Designing a nanobody against a RelE/ParE family toxin

A tryptophan on a loop, with basic side chains and a partly nonpolar helix nearby, marks the site studied here. The target is a type II toxin-antitoxin system RelE/ParE family toxin from Lactobacillales, and the binder is a nanobody.

Target sequence: MEKPEFEIFIRPNGHAEFLDFLGTLSQDDQDMVNGLIKAVEDVGMLHAIRKQWVKKLARNLYELRMSTDDTIQRVIYFHVAGPRYIITHGFTKKQEKTPRRQI

Starting nanobody: QLQLVESGGGLVQAGGSLRLSCTASGSNFDMGWFRQGPGKEREFVASIADDDGETYYVDSVKGRFTISRDNAKNTLYLQMNSLKSEDTAVYYCAAIEVRGGYVSLHWGKGTRVTVSS

A model of the two together, with the target as the first chain:
Amino acid sequence: MEKPEFEIFIRPNGHAEFLDFLGTLSQDDQDMVNGLIKAVEDVGMLHAIRKQWVKKLARNLYELRMSTDDTIQRVIYFHVAGPRYIITHGFTKKQEKTPRRQI
Amino acid sequence: QLQLVESGGGLVQAGGSLRLSCTASGSNFDMGWFRQGPGKEREFVASIADDDGETYYVDSVKGRFTISRDNAKNTLYLQMNSLKSEDTAVYYCAAIEVRGGYVSLHWGKGTRVTVSS
């Protein structure tokens, strides 16, 4: 187990949900997502998990949770498939403000 | 608010050396360097862990680049030796903060390094 090799899952029809997700982001946010993925590749999964950059959700399911500001969070999911780490998709999680006394 | 300020970029001949610096306005971050070459995506170069000082390098710079940190000055360094034309890029200081289970990657403005033949 030297270092993870991330690949992007591509459906049989050639569609990649992760690339669609990246396409919804600004270039700066794409750079953040890709930058952190590359950092995990180079420091290794043991270090990344110890530093809480990556969280294990299930036996072969992991997430990388990132924040670009106080109210916008992005989560990238990946799976272990033999020796490879497969990025399947990501999504944007928007923290809604809860207005006081508006209801 | 975390602030990162890079310096030390410039024009240098192939085979030469350059030392980049980055001052940070805080602590408790893993820090590193990324770079973006002309027409390319931003790529990881090197990092140094906050807790144990362990260093990591992309293969293309191993043996040529050395990352270090002076915690007393809150300053990150990148010593770049044996520079090649493919090292031409804007170099960004980066900090990785973990807060509330979420990771934030913060960038500086970047410092330009041009390696001429």

All structures and binding effects come from a model that predicts and scores the interface, and none is measured. Numbering runs sequentially along each chain, not by an antibody scheme. Residues are the nanobody's unless marked as the target's. Each mutant is compared with the parent sequence, the best design so far, which changes only where stated.

1. What do G101A and L105P do, where G101 grazes target R65 and L105 rests on target G35? They are expected to hurt greatly, and no reliable complex emerges. Both restrict the backbone, so they may distort the binding loop.

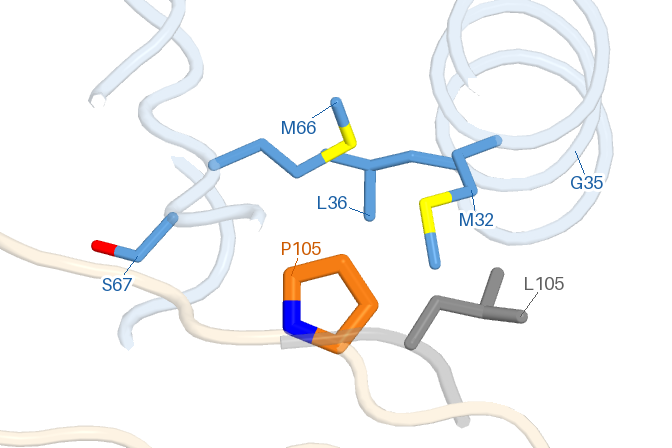
L105P is shown with target M32, G35 and L36, with the old side chain gray, the new one orange and the target blue. Throughout, dashed lines are the polar contacts of just the one model drawn; some don't hold up in repeat predictions, and the text doesn't count them.

2. How do V98E and V103W fare? V98 skims target K51, Q52 and W53, while V103 lies against target L36 and W53 and forms backbone-to-backbone hydrogen bonds with target R65 and S67. Predicted affinity is far lower, and the nanobody's placement is uncertain. Tryptophan may be too bulky to let the backbones meet.

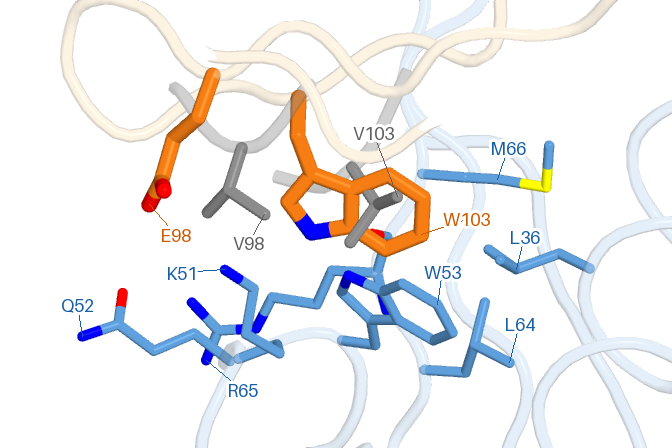
V103W and V98E are laid onto the parent's pose beside target L36, Q52 and W53.

3. What about D50Y, at a faint contact with target K51, and V103H, against target L36 and W53? The mutant is far inferior by the score, with no dependable binding mode. A polar ring probably suits the valine's nonpolar surroundings poorly, though D50Y may contribute.

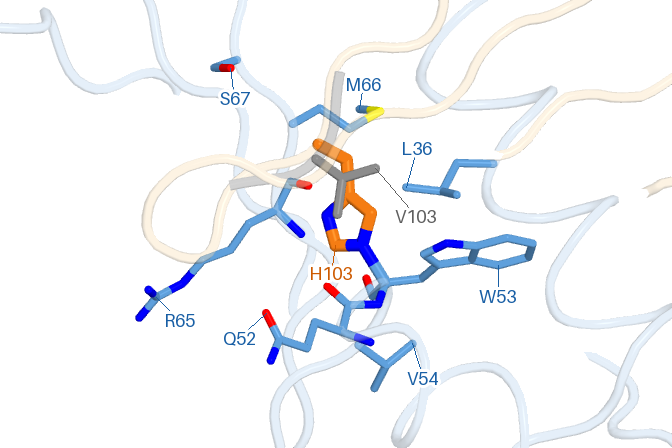
V103H is shown among target L36, W53, R65 and S67.

4. Y56 touches target V43 and H47, hydrogen bonding to the latter. What happens when Y56F joins V103L, beside target L36 and W53? Predicted affinity is about the same. F56 keeps the packing without the hydrogen bond. L103 retains the valine's contacts and adds target L64 and M66, while K62 approaches the like-charged target K3. Both positions seem to tolerate a similar, nonpolar side chain.

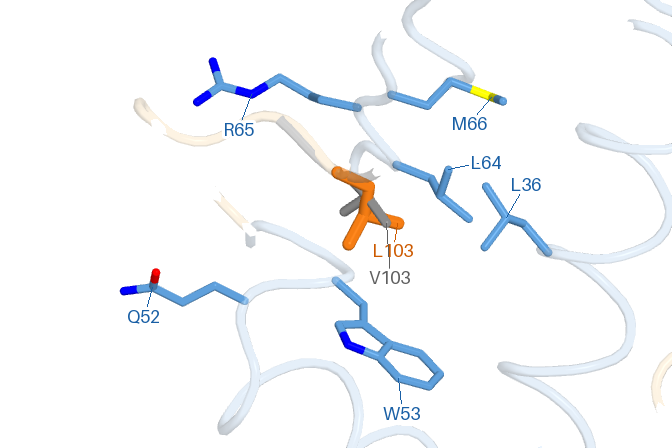
V103L is shown with target L36, W53, L64 and M66.

5. What follows from G101Y and Y102F? G101 brushes target R65, and Y102 lies against target R65, M66 and Q73, hydrogen bonding to the last. The pair is expected to hurt badly and gives no convincing complex. Losing either glycine's flexibility or tyrosine's hydroxyl could be responsible.

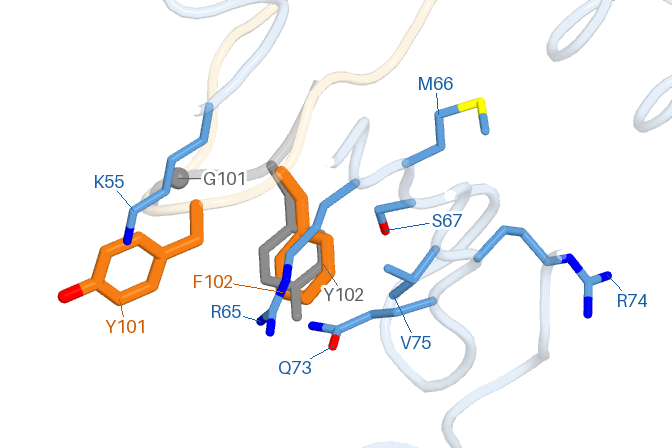
Y102F and G101Y appear beside target R65, M66 and Q73.

6. D30 forms a salt bridge with target K51 and touches target W53, while Y56 covers target V43 and H47. How do D30Q and Y56N compare? Predicted affinity is much lower, with the pose unresolved. The likely costs, a lost charge and a lost aromatic surface, cannot be separated.

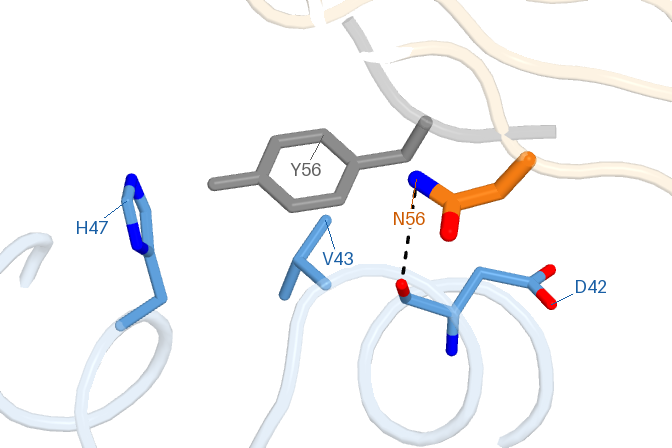
Y56N is shown with target D42, V43 and H47.

7. What do D50W and G100D do, when D50 only skims target K51 and G100 has no consistent partner? The mutant is roughly level by the score. W50 still hardly reaches target K51, and D100 finds no lasting contact, which probably explains why such different side chains are tolerated.

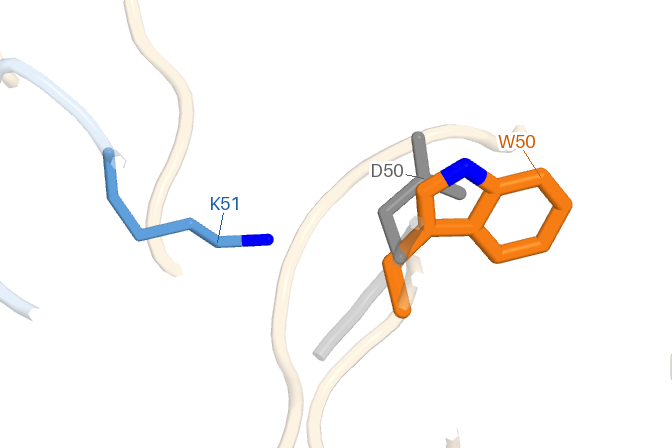
D50W is shown near target K51.

8. What comes of A49D, at the edge of target H47, with V103A, against target L36 and W53? They are expected to hurt, and the nanobody cannot be placed reliably. Alanine may underfill the valine's space, although the new charge could also matter.

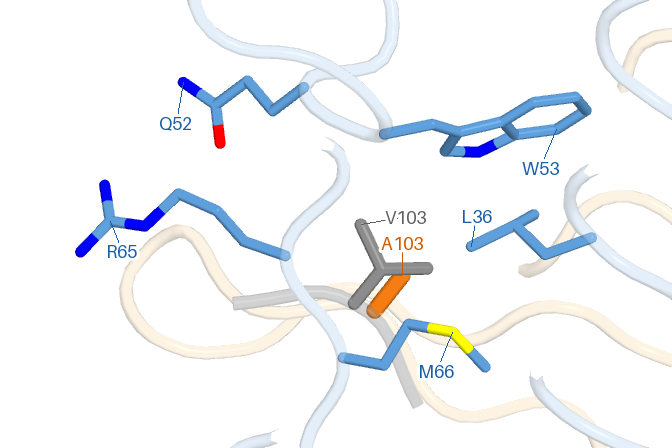
V103A appears with target L36, W53 and M66.

9. A49 grazes target H47, and Y102 contacts target R65, M66 and Q73. How do A49S and Y102A fare? Predicted affinity is higher, and this mutant becomes the parent sequence. S49 hydrogen bonds to target K51, A102 sits against target R65 and S67, and K62 nears target K3. The serine's bond may supply the gain, but neither substitution is tested alone.

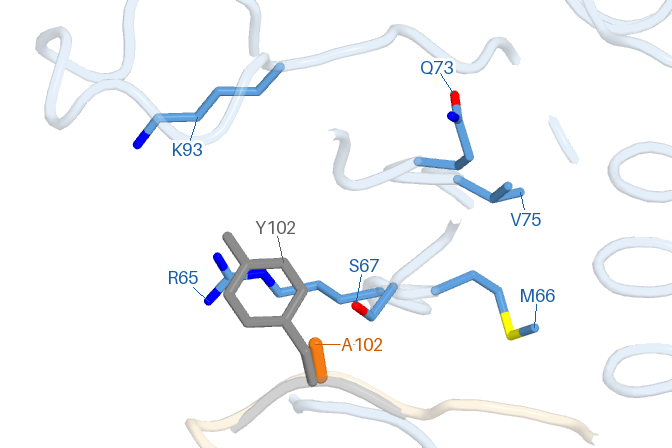
Y102A is shown with target R65, M66, S67 and Q73.

10. What happens with D52G and G101R, where D52 forms a salt bridge with target R50 and G101 brushes target R65? By the score, the mutant is far inferior, and it has no trustworthy pose. Removing an acid and adding a base plausibly works against this positively charged surface.

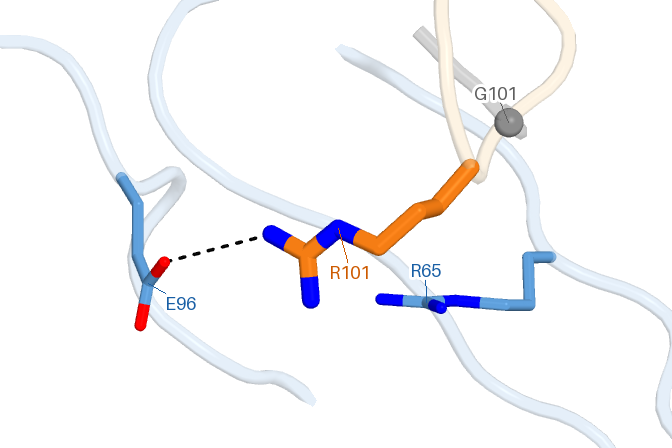
G101R is shown with target R65 and E96.

11. What about D52R and G101K, at those same contacts with target R50 and R65? Predicted affinity is lower. R52 now lies near target R50, K101 skims target K55 and R65, and R42 loses a salt bridge to target D31. Charge repulsion is a likely cause.

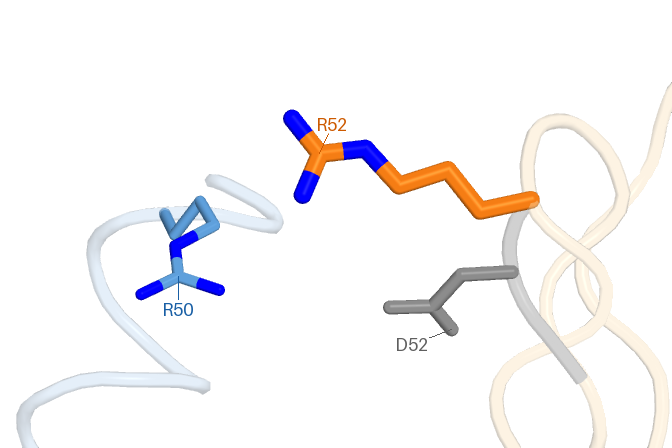
D52R appears beside target R50.

12. I96 leans on target W53, and V98 on target Q52. What do I96V and V98D do? They are expected to hurt severely, leaving no reliable complex. Both reduce nonpolar surface, which may loosen the fit around the target's tryptophan loop.

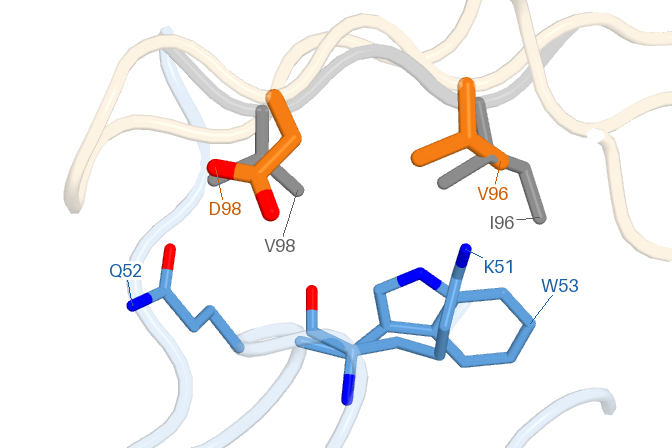
V98D and I96V are laid onto the parent's pose near target K51, Q52 and W53.

13. How does Y56F fare with L105I, when Y56 contacts target V43 and H47 and L105 now touches target M32, G35 and M66? The mutant is superior by the score, and both substitutions enter the parent sequence. F56 keeps its packing without the hydrogen bond, and I105 trades target G35 for target L36. Since Y56F was part of a neutral pair earlier, isoleucine's fit against the helix may explain the gain, though this is not isolated.

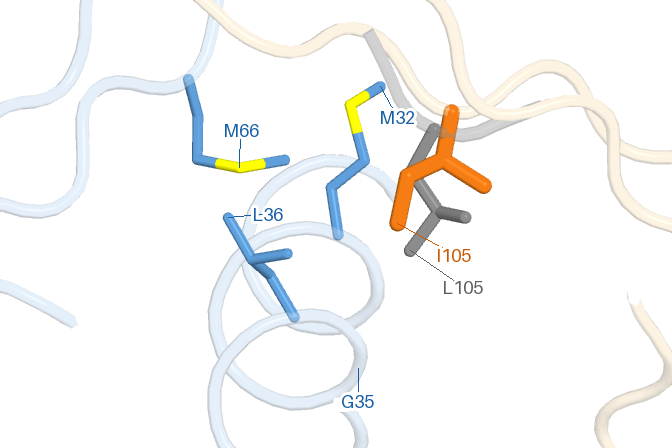
L105I is shown with target M32, G35, L36 and M66.

14. What follows from I96L, against target W53, and V103Q, against target L36, W53 and M66? Predicted affinity is far lower, and the binding mode is uncertain. A polar amide in that nonpolar patch is a plausible cause, and leucine's different branching may add to it.

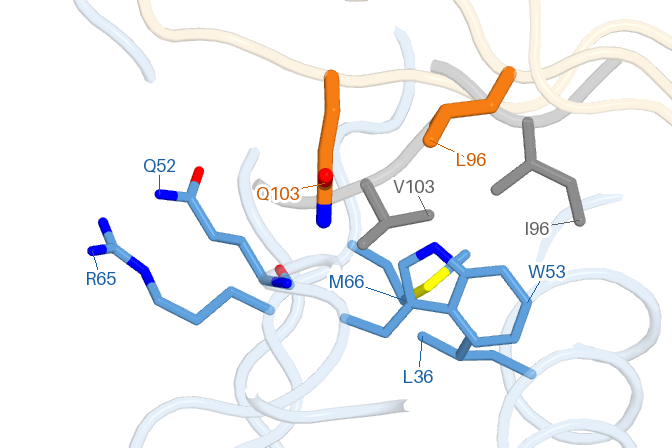
V103Q and I96L are laid onto the parent's pose beside target L36, W53 and M66.

15. I96 touches target W53, and A102 touches target R65. What do I96Y and A102Y do? They are expected to help, and both pass into the parent sequence. Y96 spans target A39 and W53. The restored Y102 lies against target R65, M66, S67 and I72, and both it and the G101 backbone hydrogen bond to target R65. D30 shifts its packing from target W53 to target K51, and I105 leaves target M66. Together, the two rings probably fill the interface more fully.

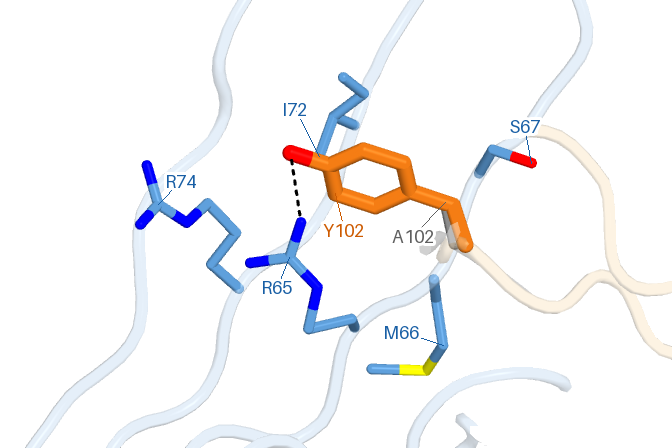
A102Y is shown with target R65, M66, S67 and I72.

16. How do V98A and Y102R compare, given that V98 rests on target Q52 and Y102 on target R65, M66, S67 and I72? The mutant is far inferior by the score. A98 merely grazes target K51. R102 keeps target S67 and I72 but brings positive charge near target R65, whose hydrogen bonds to positions 101 and 102 disappear. Repulsion and lost packing seem to outweigh a new salt bridge from E54 to target R50.

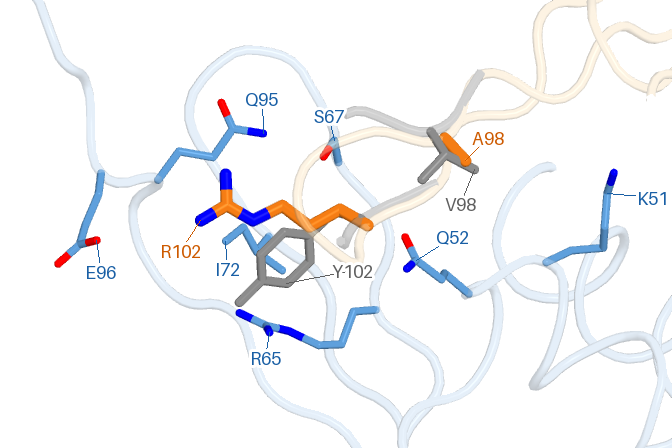
Y102R and V98A appear with target K51, Q52, R65, S67 and I72.

17. D51 forms salt bridges with target R50 and K51, while Y96 covers target A39 and W53. What comes of D51Q and Y96A? Predicted affinity is much lower, with no dependable pose. The mutant gives up both a charge and a large ring, and either loss could be the cause.

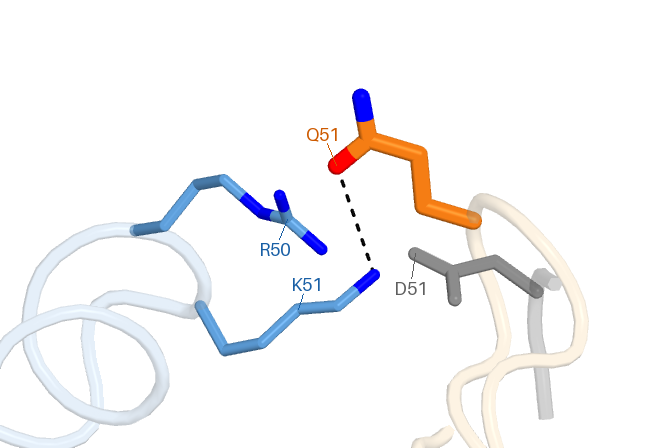
D51Q is shown with target R50 and K51.

The best design is mutant 15, which carries A49S, Y56F, I96Y and L105I, with position 102 back to tyrosine. Its interface is modelled with confidence, and its predicted affinity is far higher than the starting nanobody's.

Final sequence: QLQLVESGGGLVQAGGSLRLSCTASGSNFDMGWFRQGPGKEREFVASISDDDGETFYVDSVKGRFTISRDNAKNTLYLQMNSLKSEDTAVYYCAAYEVRGGYVSIHWGKGTRVTVSS

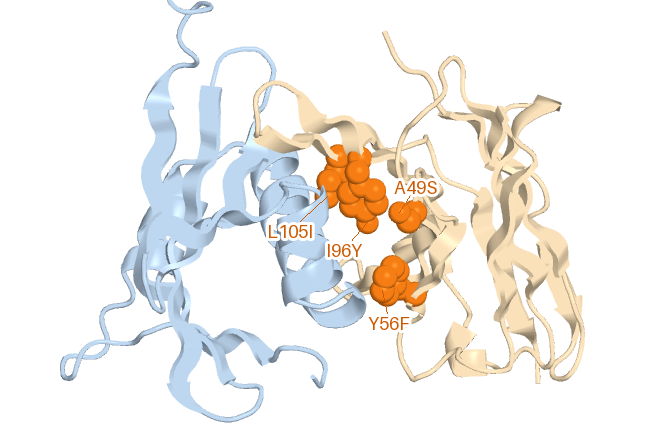
The final complex is shown with the target pale blue, the nanobody pale orange and the side chains that differ from the start as orange spheres.

Because substitutions come in pairs, preferences at single positions remain inferences. The predictions favor a medium aliphatic side chain, valine or leucine, at 103, against target L36 and W53, with its backbone paired to target R65 and S67. Around it they favor tyrosine at 96 on target W53, valine at 98 on target Q52, and isoleucine at 105 on target M32 and L36. Position 102 accepts tyrosine or alanine, depending on context. An aromatic ring at 56 covers target V43 and H47 and needs no hydroxyl, while the unvaried F34 and F44 also rest on the target's helical surface.

For the basic patch at target R50 and K51, the predictions favor acids at 30, 51 and 52 and a hydrogen-bonding serine at 49. They disfavor designs that remove those acids, add positive charge near target R50 or R65, replace G101, shrink 96 or 98, put proline at 105, or make 103 polar, tiny or very bulky.